Q: The target is a DUF4422 domain-containing protein from Burkholderiaceae.

Target sequence: MTNTRAANNSVQDSPWAAAFPAVLRSEVTVVTDLIRPSTATHPGSPVFVRGESLNIPYRIHHECDDTLFRRLNDAEADIYSCVLTRHHDGHVRQRHVGRLVTSPEPWIVPFVVHLCGEYVIEILAEIEASLPSMDQCVYGAFFRENPDFLKRTHDRMISYWDCYYRWLYKRKLDYVGFRVFEQFREWYVAG

Starting binder: MKSKKEKINELIEFIYKNKKGAKLFREILFKHPPLPNPDEIIERLKKIFKKLGLSDIFYEIMKN

A model of the two together, with the target as the first chain:
Amino acid sequence: MTNTRAANNSVQDSPWAAAFPAVLRSEVTVVTDLIRPSTATHPGSPVFVRGESLNIPYRIHHECDDTLFRRLNDAEADIYSCVLTRHHDGHVRQRHVGRLVTSPEPWIVPFVVHLCGEYVIEILAEIEASLPSMDQCVYGAFFRENPDFLKRTHDRMISYWDCYYRWLYKRKLDYVGFRVFEQFREWYVAG
Amino acid sequence: MKSKKEKINELIEFIYKNKKGAKLFREILFKHPPLPNPDEIIERLKKIFKKLGLSDIFYEIMKN
Repeated sequence: MTNTRAANNSVQDSPWAAAFPAVLRSEVTVVTDLIRPSTATHPGSPVFVRGESLNIPYRIHHECDDTLFRRLNDAEADIYSCVLTRHHDGHVRQRHVGRLVTSPEPWIVPFVVHLCGEYVIEILAEIEASLPSMDQCVYGAFFRENPDFLKRTHDRMISYWDCYYRWLYKRKLDYVGFRVFEQFREWYVAG
Repeated sequence: MKSKKEKINELIEFIYKNKKGAKLFREILFKHPPLPNPDEIIERLKKIFKKLGLSDIFYEIMKN
């Protein structure tokens, strides 16, 4: 039995194991072996994805290795990109949400929606630009399954607008965040 | 007398009128978490104004 640091971060012990459906366990294990332990101890964000209870960790401090990323298969790469939407560097979060927004996979949706509560307005602009390409049925189903998560994310968006952006976007519809959440409300009610 | 929140908004608005300031502030938001309270935000803004050579303007805004 190995007692290495990698062995101690098995899928059962990694907080990222709980962020993805059980059916993805093999792919998640590959990704969690790339992720060194974080010292961050913030509570995660509970969500439901097609009846499965998941938990999205708050942040990851991780040195990205592009050579390892390029060797991942499609599902592994999508999982790694989901993890990196929680990266401490906003440029990393922005790049990886851009890779994920067009995916129809239900387990990707919470990571994209989580970023709609961002203080980095450029991330919200990326999501707004992608709205026509996002799968409204999959997103709507997620919202109906997760009204508390959607409300908390909406409230966080409002708080950051009020703090950082209201001086420029004084009317709510001038601000990208309110436009994104209005679209989400329409998808929510359409089902 | 203006609230801390109103002063923060004025400081941010002033930074955005300065091309170097706007770029610096955007990078700070990209690279660092949002600060949890107004006093910490004000202290971050003070350091930004000092780096831009605008400390006199910072204190003028904070005075009122």

A: Every structure and outcome here is computed, and none is measured.

Q: Would you expect the binder replacements Lys5Asn, Arg26Phe and Leu35Met to destabilise the complex?

A: Yes, it is likely much less stable, with no reliable pose. The parent, meaning the best design so far, has salt bridges from Lys5 to target Asp162 and from Arg26 to target Glu122, which neutral side chains cannot form. Loop residue Leu35 only grazed target Tyr164.

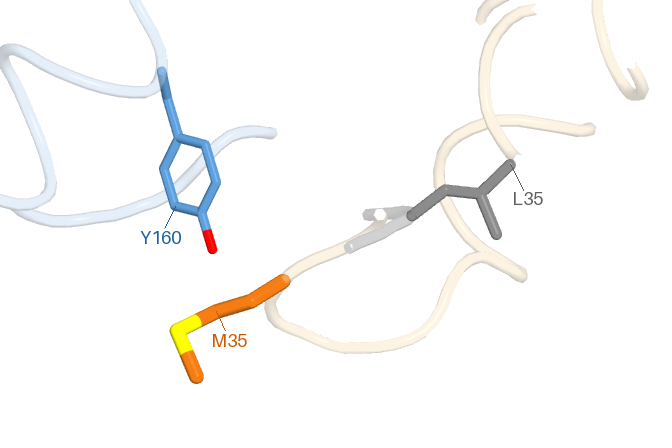
Leu35Met overlaid on the parent's pose near Tyr160, with the old side chain gray, the new one orange and target residues blue. Dashes in these pictures mark polar contacts in a single prediction; some don't hold up in repeat predictions, and the text doesn't count them.

Q: Can a variant with Arg26Met, Leu29Gln and Pro34Lys out-bind the parent?

A: No, it is predicted to fall far short, and its placement is uncertain. Arg26 goes again, while polar side chains replace Leu29 and Pro34, which rested on the target's Tyr119 and neighbouring tyrosines. Any of these could be responsible.

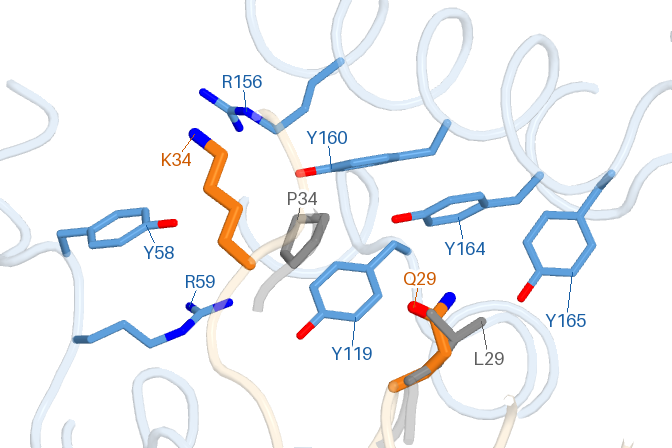
Leu29Gln and Pro34Lys near target Tyr119, Tyr160 and Tyr164.

Q: Up, down or flat: binding after Glu13Lys, Phe30His and Leu35Ser?

A: Sharply down in the prediction, without a dependable pose. Glu13 lay against target Trp167, and Phe30 against target Gly90, His91, Val120 and Glu122. Histidine may suit that patch less well, but it is not changed alone.

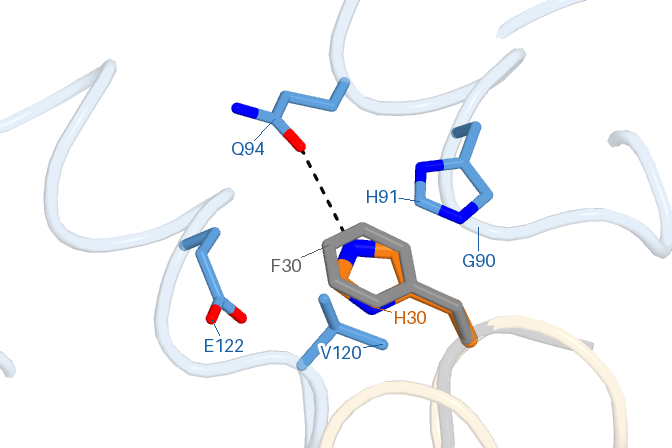
Phe30His beside target Gly90, His91, Val120 and Glu122.

Q: Should I expect Asn9Gln with Phe25Val to boost binding?

A: No, expect a steep decline and no trustworthy pose. Asn9 in the first helix only brushed target Asp162, Cys163 and Trp167, while Phe25 in the second leaned on target Tyr164. These contacts don't reveal which replacement matters.

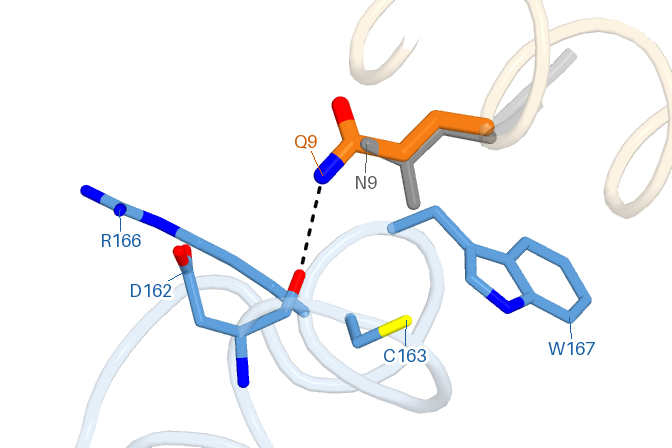
Asn9Gln near target Asp162, Cys163 and Trp167.

Q: Would you expect Arg26Lys with Leu29Met to destabilise the complex?

A: Yes, it is likely destabilised. Met29 retains leucine's contacts with target Tyr119 and Tyr164. Lys26 still pairs with target Glu122 but loses arginine's hydrogen bond to target Tyr165, so charge alone may not suffice.

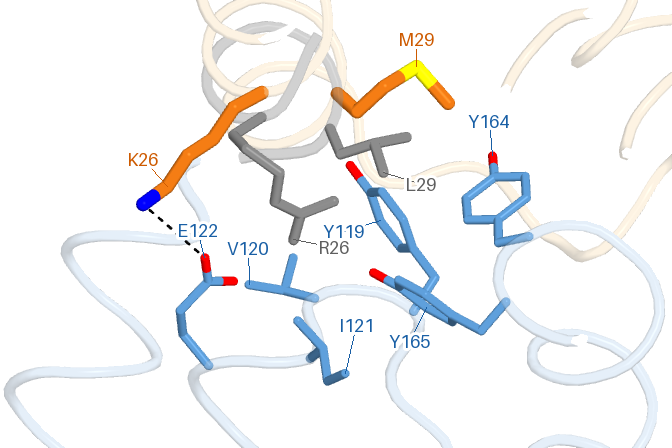
Leu29Met and Arg26Lys among target Tyr119, Glu122, Tyr164 and Tyr165.

Q: Can Tyr16His out-bind the parent?

A: Yes, it is predicted to, and it becomes the new parent. Both rings sit against target Trp167 from the first helix. The smaller histidine may fit better, though the contacts show no difference.

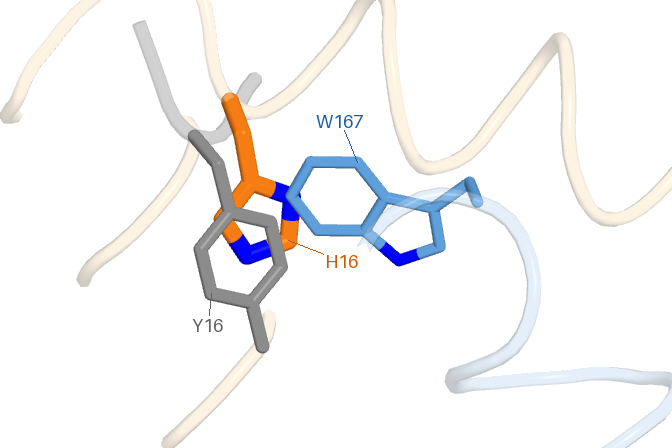
Tyr16His beside target Trp167.

Q: Up, down or flat: binding after Ile8Met and Leu29Val?

A: Down, as modelled. Position 8 skims target Cys163 either way. Val29 adds a contact with target Val120, but binder Ile12 leaves target Tyr164 and Asn9 loses its hydrogen bond to target Trp167's backbone. The first helix may be seated less well.

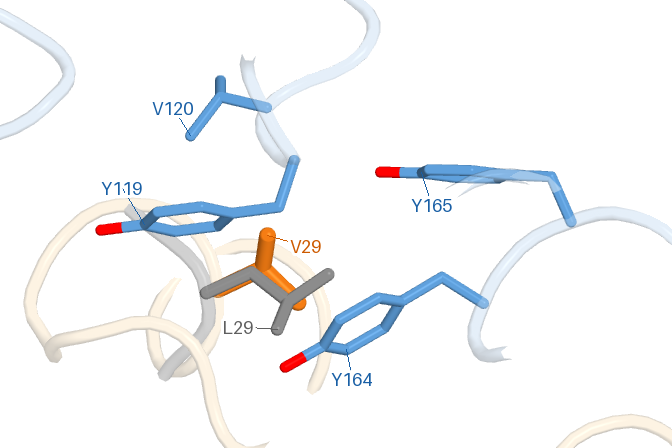
Leu29Val near target Tyr119, Val120 and Tyr164.

Q: Should I expect Lys5Glu, Phe25Tyr and Arg26Glu to boost binding?

A: No, expect a large decline. Glu5 now faces target Asp162 and Glu26 faces target Glu122, probably turning salt bridges into repulsion. Tyr25 also makes only slight contact with target Tyr164.

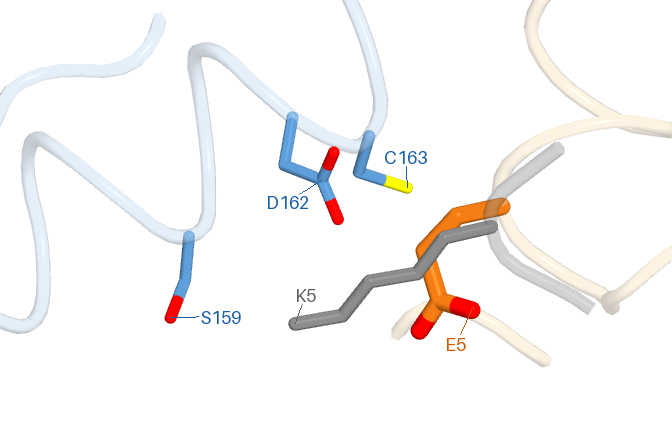
Lys5Glu beside target Asp162 and Cys163.

Q: Would you expect Asn9His with Asn64Gln to destabilise the complex?

A: No, stability likely stays about the same, and the parent is kept. In this parent, Asn9 hydrogen-bonds to the target backbone at Asp162, Cys163 and Trp167. His9 keeps the Asp162 bond and still lies against Trp167, while binder Leu35 gains a backbone bond to target Tyr164, perhaps compensating. Terminal position 64 has no lasting target contact.

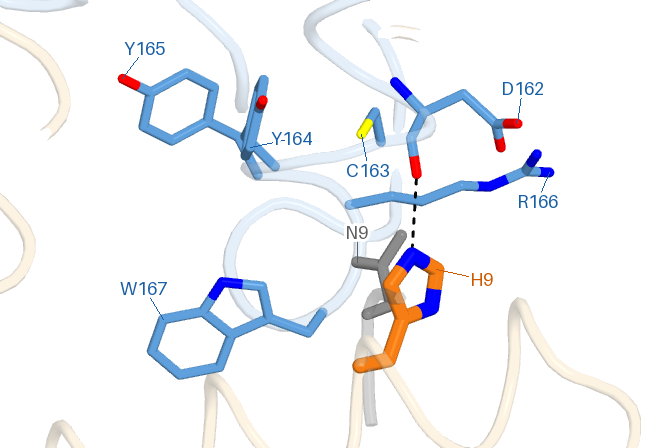
Asn9His near target Asp162, Cys163 and Trp167.

Q: Can a variant with Ile12Tyr, Glu13Met and Phe30Asn out-bind the parent?

A: No, its predicted binding falls short. Tyr12 and Met13 stay against target Trp167, and Tyr12 and Asn30 add hydrogen bonds to the target backbone. However, position 30 loses touch with target Glu122, and Leu29 with target Tyr119. The new bonds may not repay the lost packing.

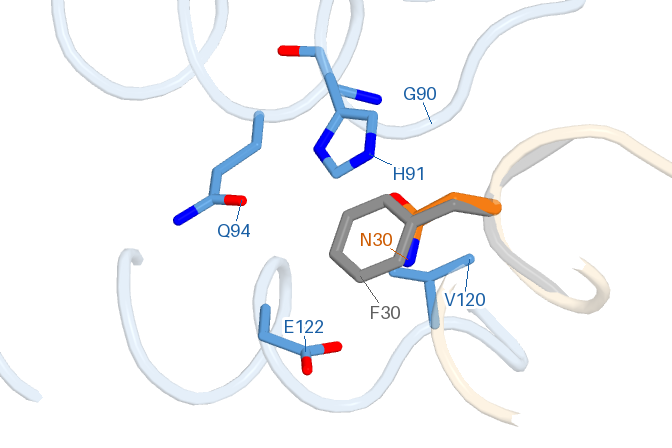
Phe30Asn beside target Gly90, His91, Val120 and Glu122.

Q: Up, down or flat: binding after Leu29Met and Lys51Glu?

A: Up, by prediction, and both carry forward. Flexible Met29 meets target Tyr119 and Tyr164 as leucine did, and position 51 in the third helix has no stable target contact. The contacts don't explain the gain, but it suggests that Arg26Lys was the liability in the earlier Met29 variant.

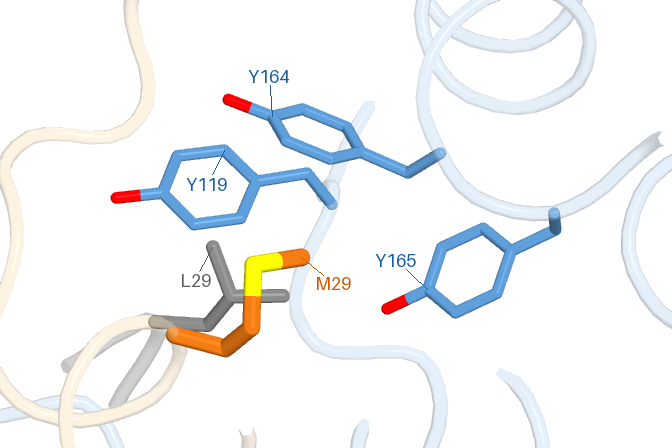
Leu29Met among target Tyr119, Tyr164 and Tyr165.

Q: Should I expect His16Phe to boost binding?

A: No, expect a large decline. Phe16 still touches target Trp167, but binder Ile8 and Asn9 lose their contacts with target Cys163. Since histidine also beat tyrosine, a larger ring may nudge this helix out of place.

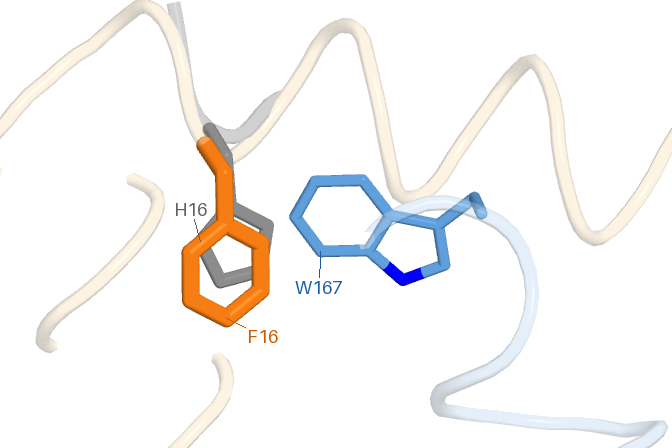
His16Phe beside target Trp167.

Q: Would you expect Asn9Gly with Met29Tyr to destabilise the complex?

A: Yes, likely severely, and no clear pose emerges. Glycine removes the side chain that hydrogen-bonded to the target backbone and can weaken a helix. Tyrosine may be too bulky where Met29 met target Tyr119 and Tyr164.

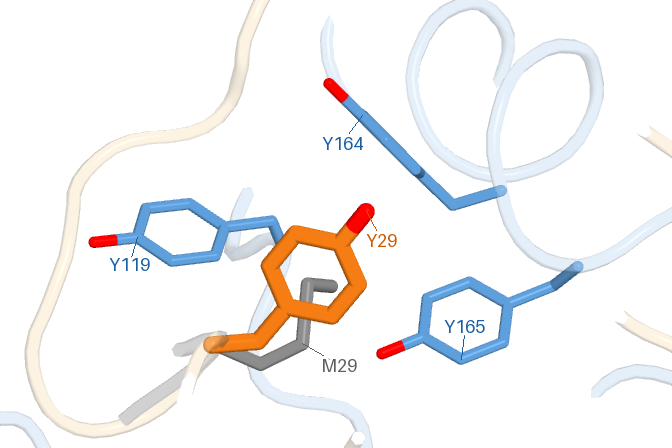
Met29Tyr among target Tyr119, Tyr164 and Tyr165.

Q: Can Glu13Lys alone out-bind the parent?

A: No, it is predicted to fall short. Lys13 rests on target Trp167 as glutamate did, but Asn9 loses its hydrogen bond to target Arg166's backbone. Positive charge may be unwelcome near that arginine.

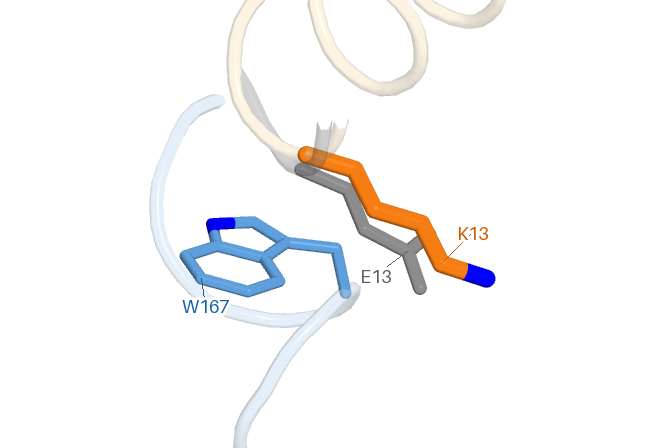
Glu13Lys beside target Trp167.

Q: Up, down or flat: binding after Asn9His, Ile12Leu and Phe25Ile?

A: Strongly up in the prediction, making this the parent. His9 keeps hydrogen bonds to the target backbone at Asp162 and Cys163, Leu12 preserves the packing on target Tyr164 and Trp167, and Ile25 gives up a faint contact. Binder Glu27 and Leu35 gain hydrogen bonds to target His91 and Tyr164, respectively. The interface may settle better overall, but no single replacement can take the credit.

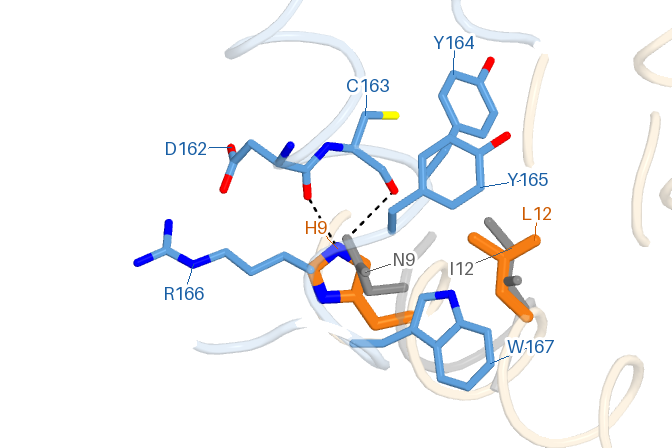
Asn9His and Ile12Leu near target Asp162, Cys163, Tyr164 and Trp167.

Q: Should I expect Phe30His, His32Met and Leu35Asp to boost binding?

A: No, expect a large decline. His30 keeps phenylalanine's contacts, Met32 adds packing on target Tyr119, and Asp35 trades its backbone bond with target Tyr164 for bonds to target Arg156 and Tyr160. Yet binder Met29 loses its backbone bond to Tyr119 and Pro34 slips off that ring, suggesting a costly loop shift.

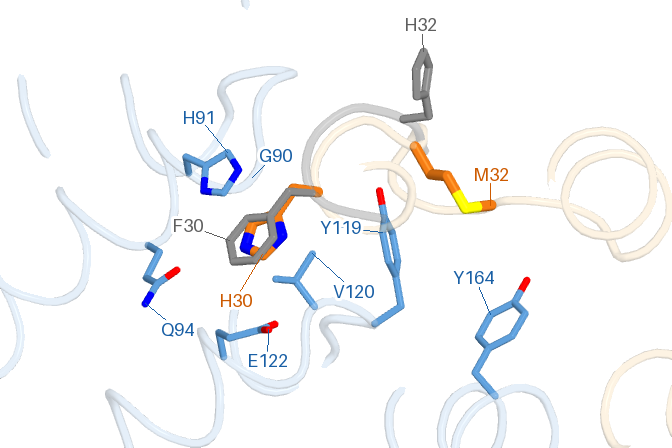
Phe30His and His32Met near target Gly90, His91 and Tyr119.

Q: Would you expect Arg26Met alone to destabilise the complex?

A: Yes, it is likely greatly destabilised, with no settled pose. Methionine is long but cannot reproduce arginine's salt bridge to target Glu122 or its hydrogen bond to target Tyr165, which points to Arg26 as an anchor.

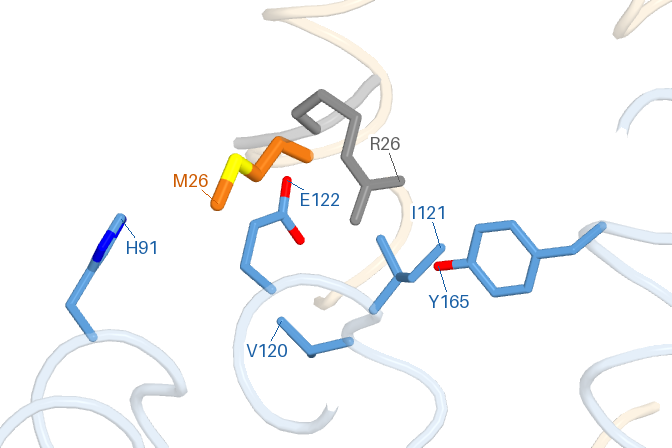
Arg26Met overlaid on the parent's pose near target Glu122 and Tyr165.

Q: Can a variant with Lys5Phe and Arg26Leu out-bind the parent?

A: No, it is predicted to fall far short and cannot be placed reliably. Hydrophobic side chains replace the charged partners of target Asp162 and Glu122. Losing Arg26 could be enough to explain this.

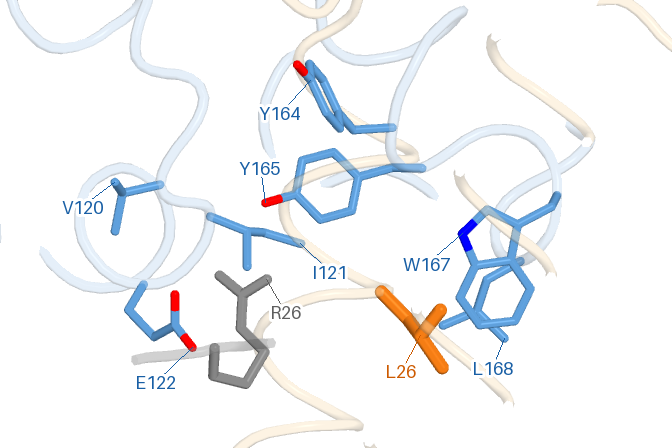
Arg26Leu overlaid on the parent's pose near target Glu122 and Tyr165.

Q: Which design is best overall?

A: The one carrying Asn9His, Ile12Leu, Tyr16His, Phe25Ile, Leu29Met and Lys51Glu. It has a confidently modelled interface and is predicted to bind far better than the start.

Final binder: MKSKKEKIHELLEFIHKNKKGAKLIREIMFKHPPLPNPDEIIERLKKIFKELGLSDIFYEIMKN

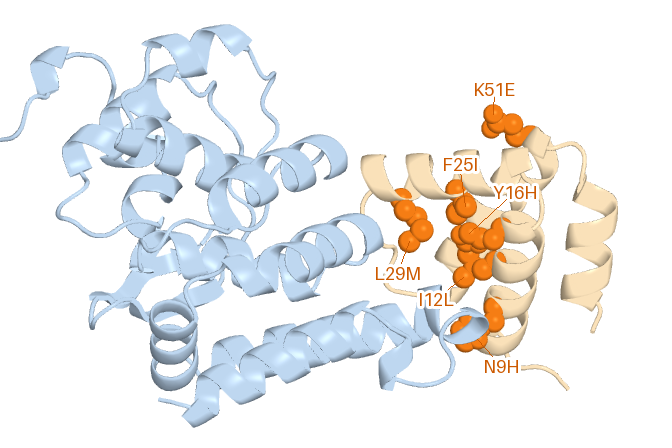
The final complex, with the target pale blue, the binder pale orange and side chains that differ from the start as orange spheres.

Q: What does this target want from a binder?

A: The predictions favor positive side chains facing its acids: Arg26 against Glu122, where it also reaches Tyr165, and Lys5 against Asp162, though Lys5 is never changed alone. Binder Lys31 likewise pairs with target Asp89.

Around target Trp167, they favor a compact histidine at binder position 16, glutamate over lysine at 13, an aliphatic residue at 12, and histidine or asparagine at 9 to hydrogen-bond to the target backbone.

They also favor methionine or leucine at binder position 29 against target Tyr119 and Tyr164, Phe30 against target Gly90, His91 and Val120, and an intact loop from 32 to 35 supplying backbone bonds and Pro34's packing, although this evidence comes from combined replacements.

The predictions argue against replacing Arg26, placing acids opposite the target's acids, enlarging the ring at 16, or adding polar bonds at the expense of packing around target Tyr119.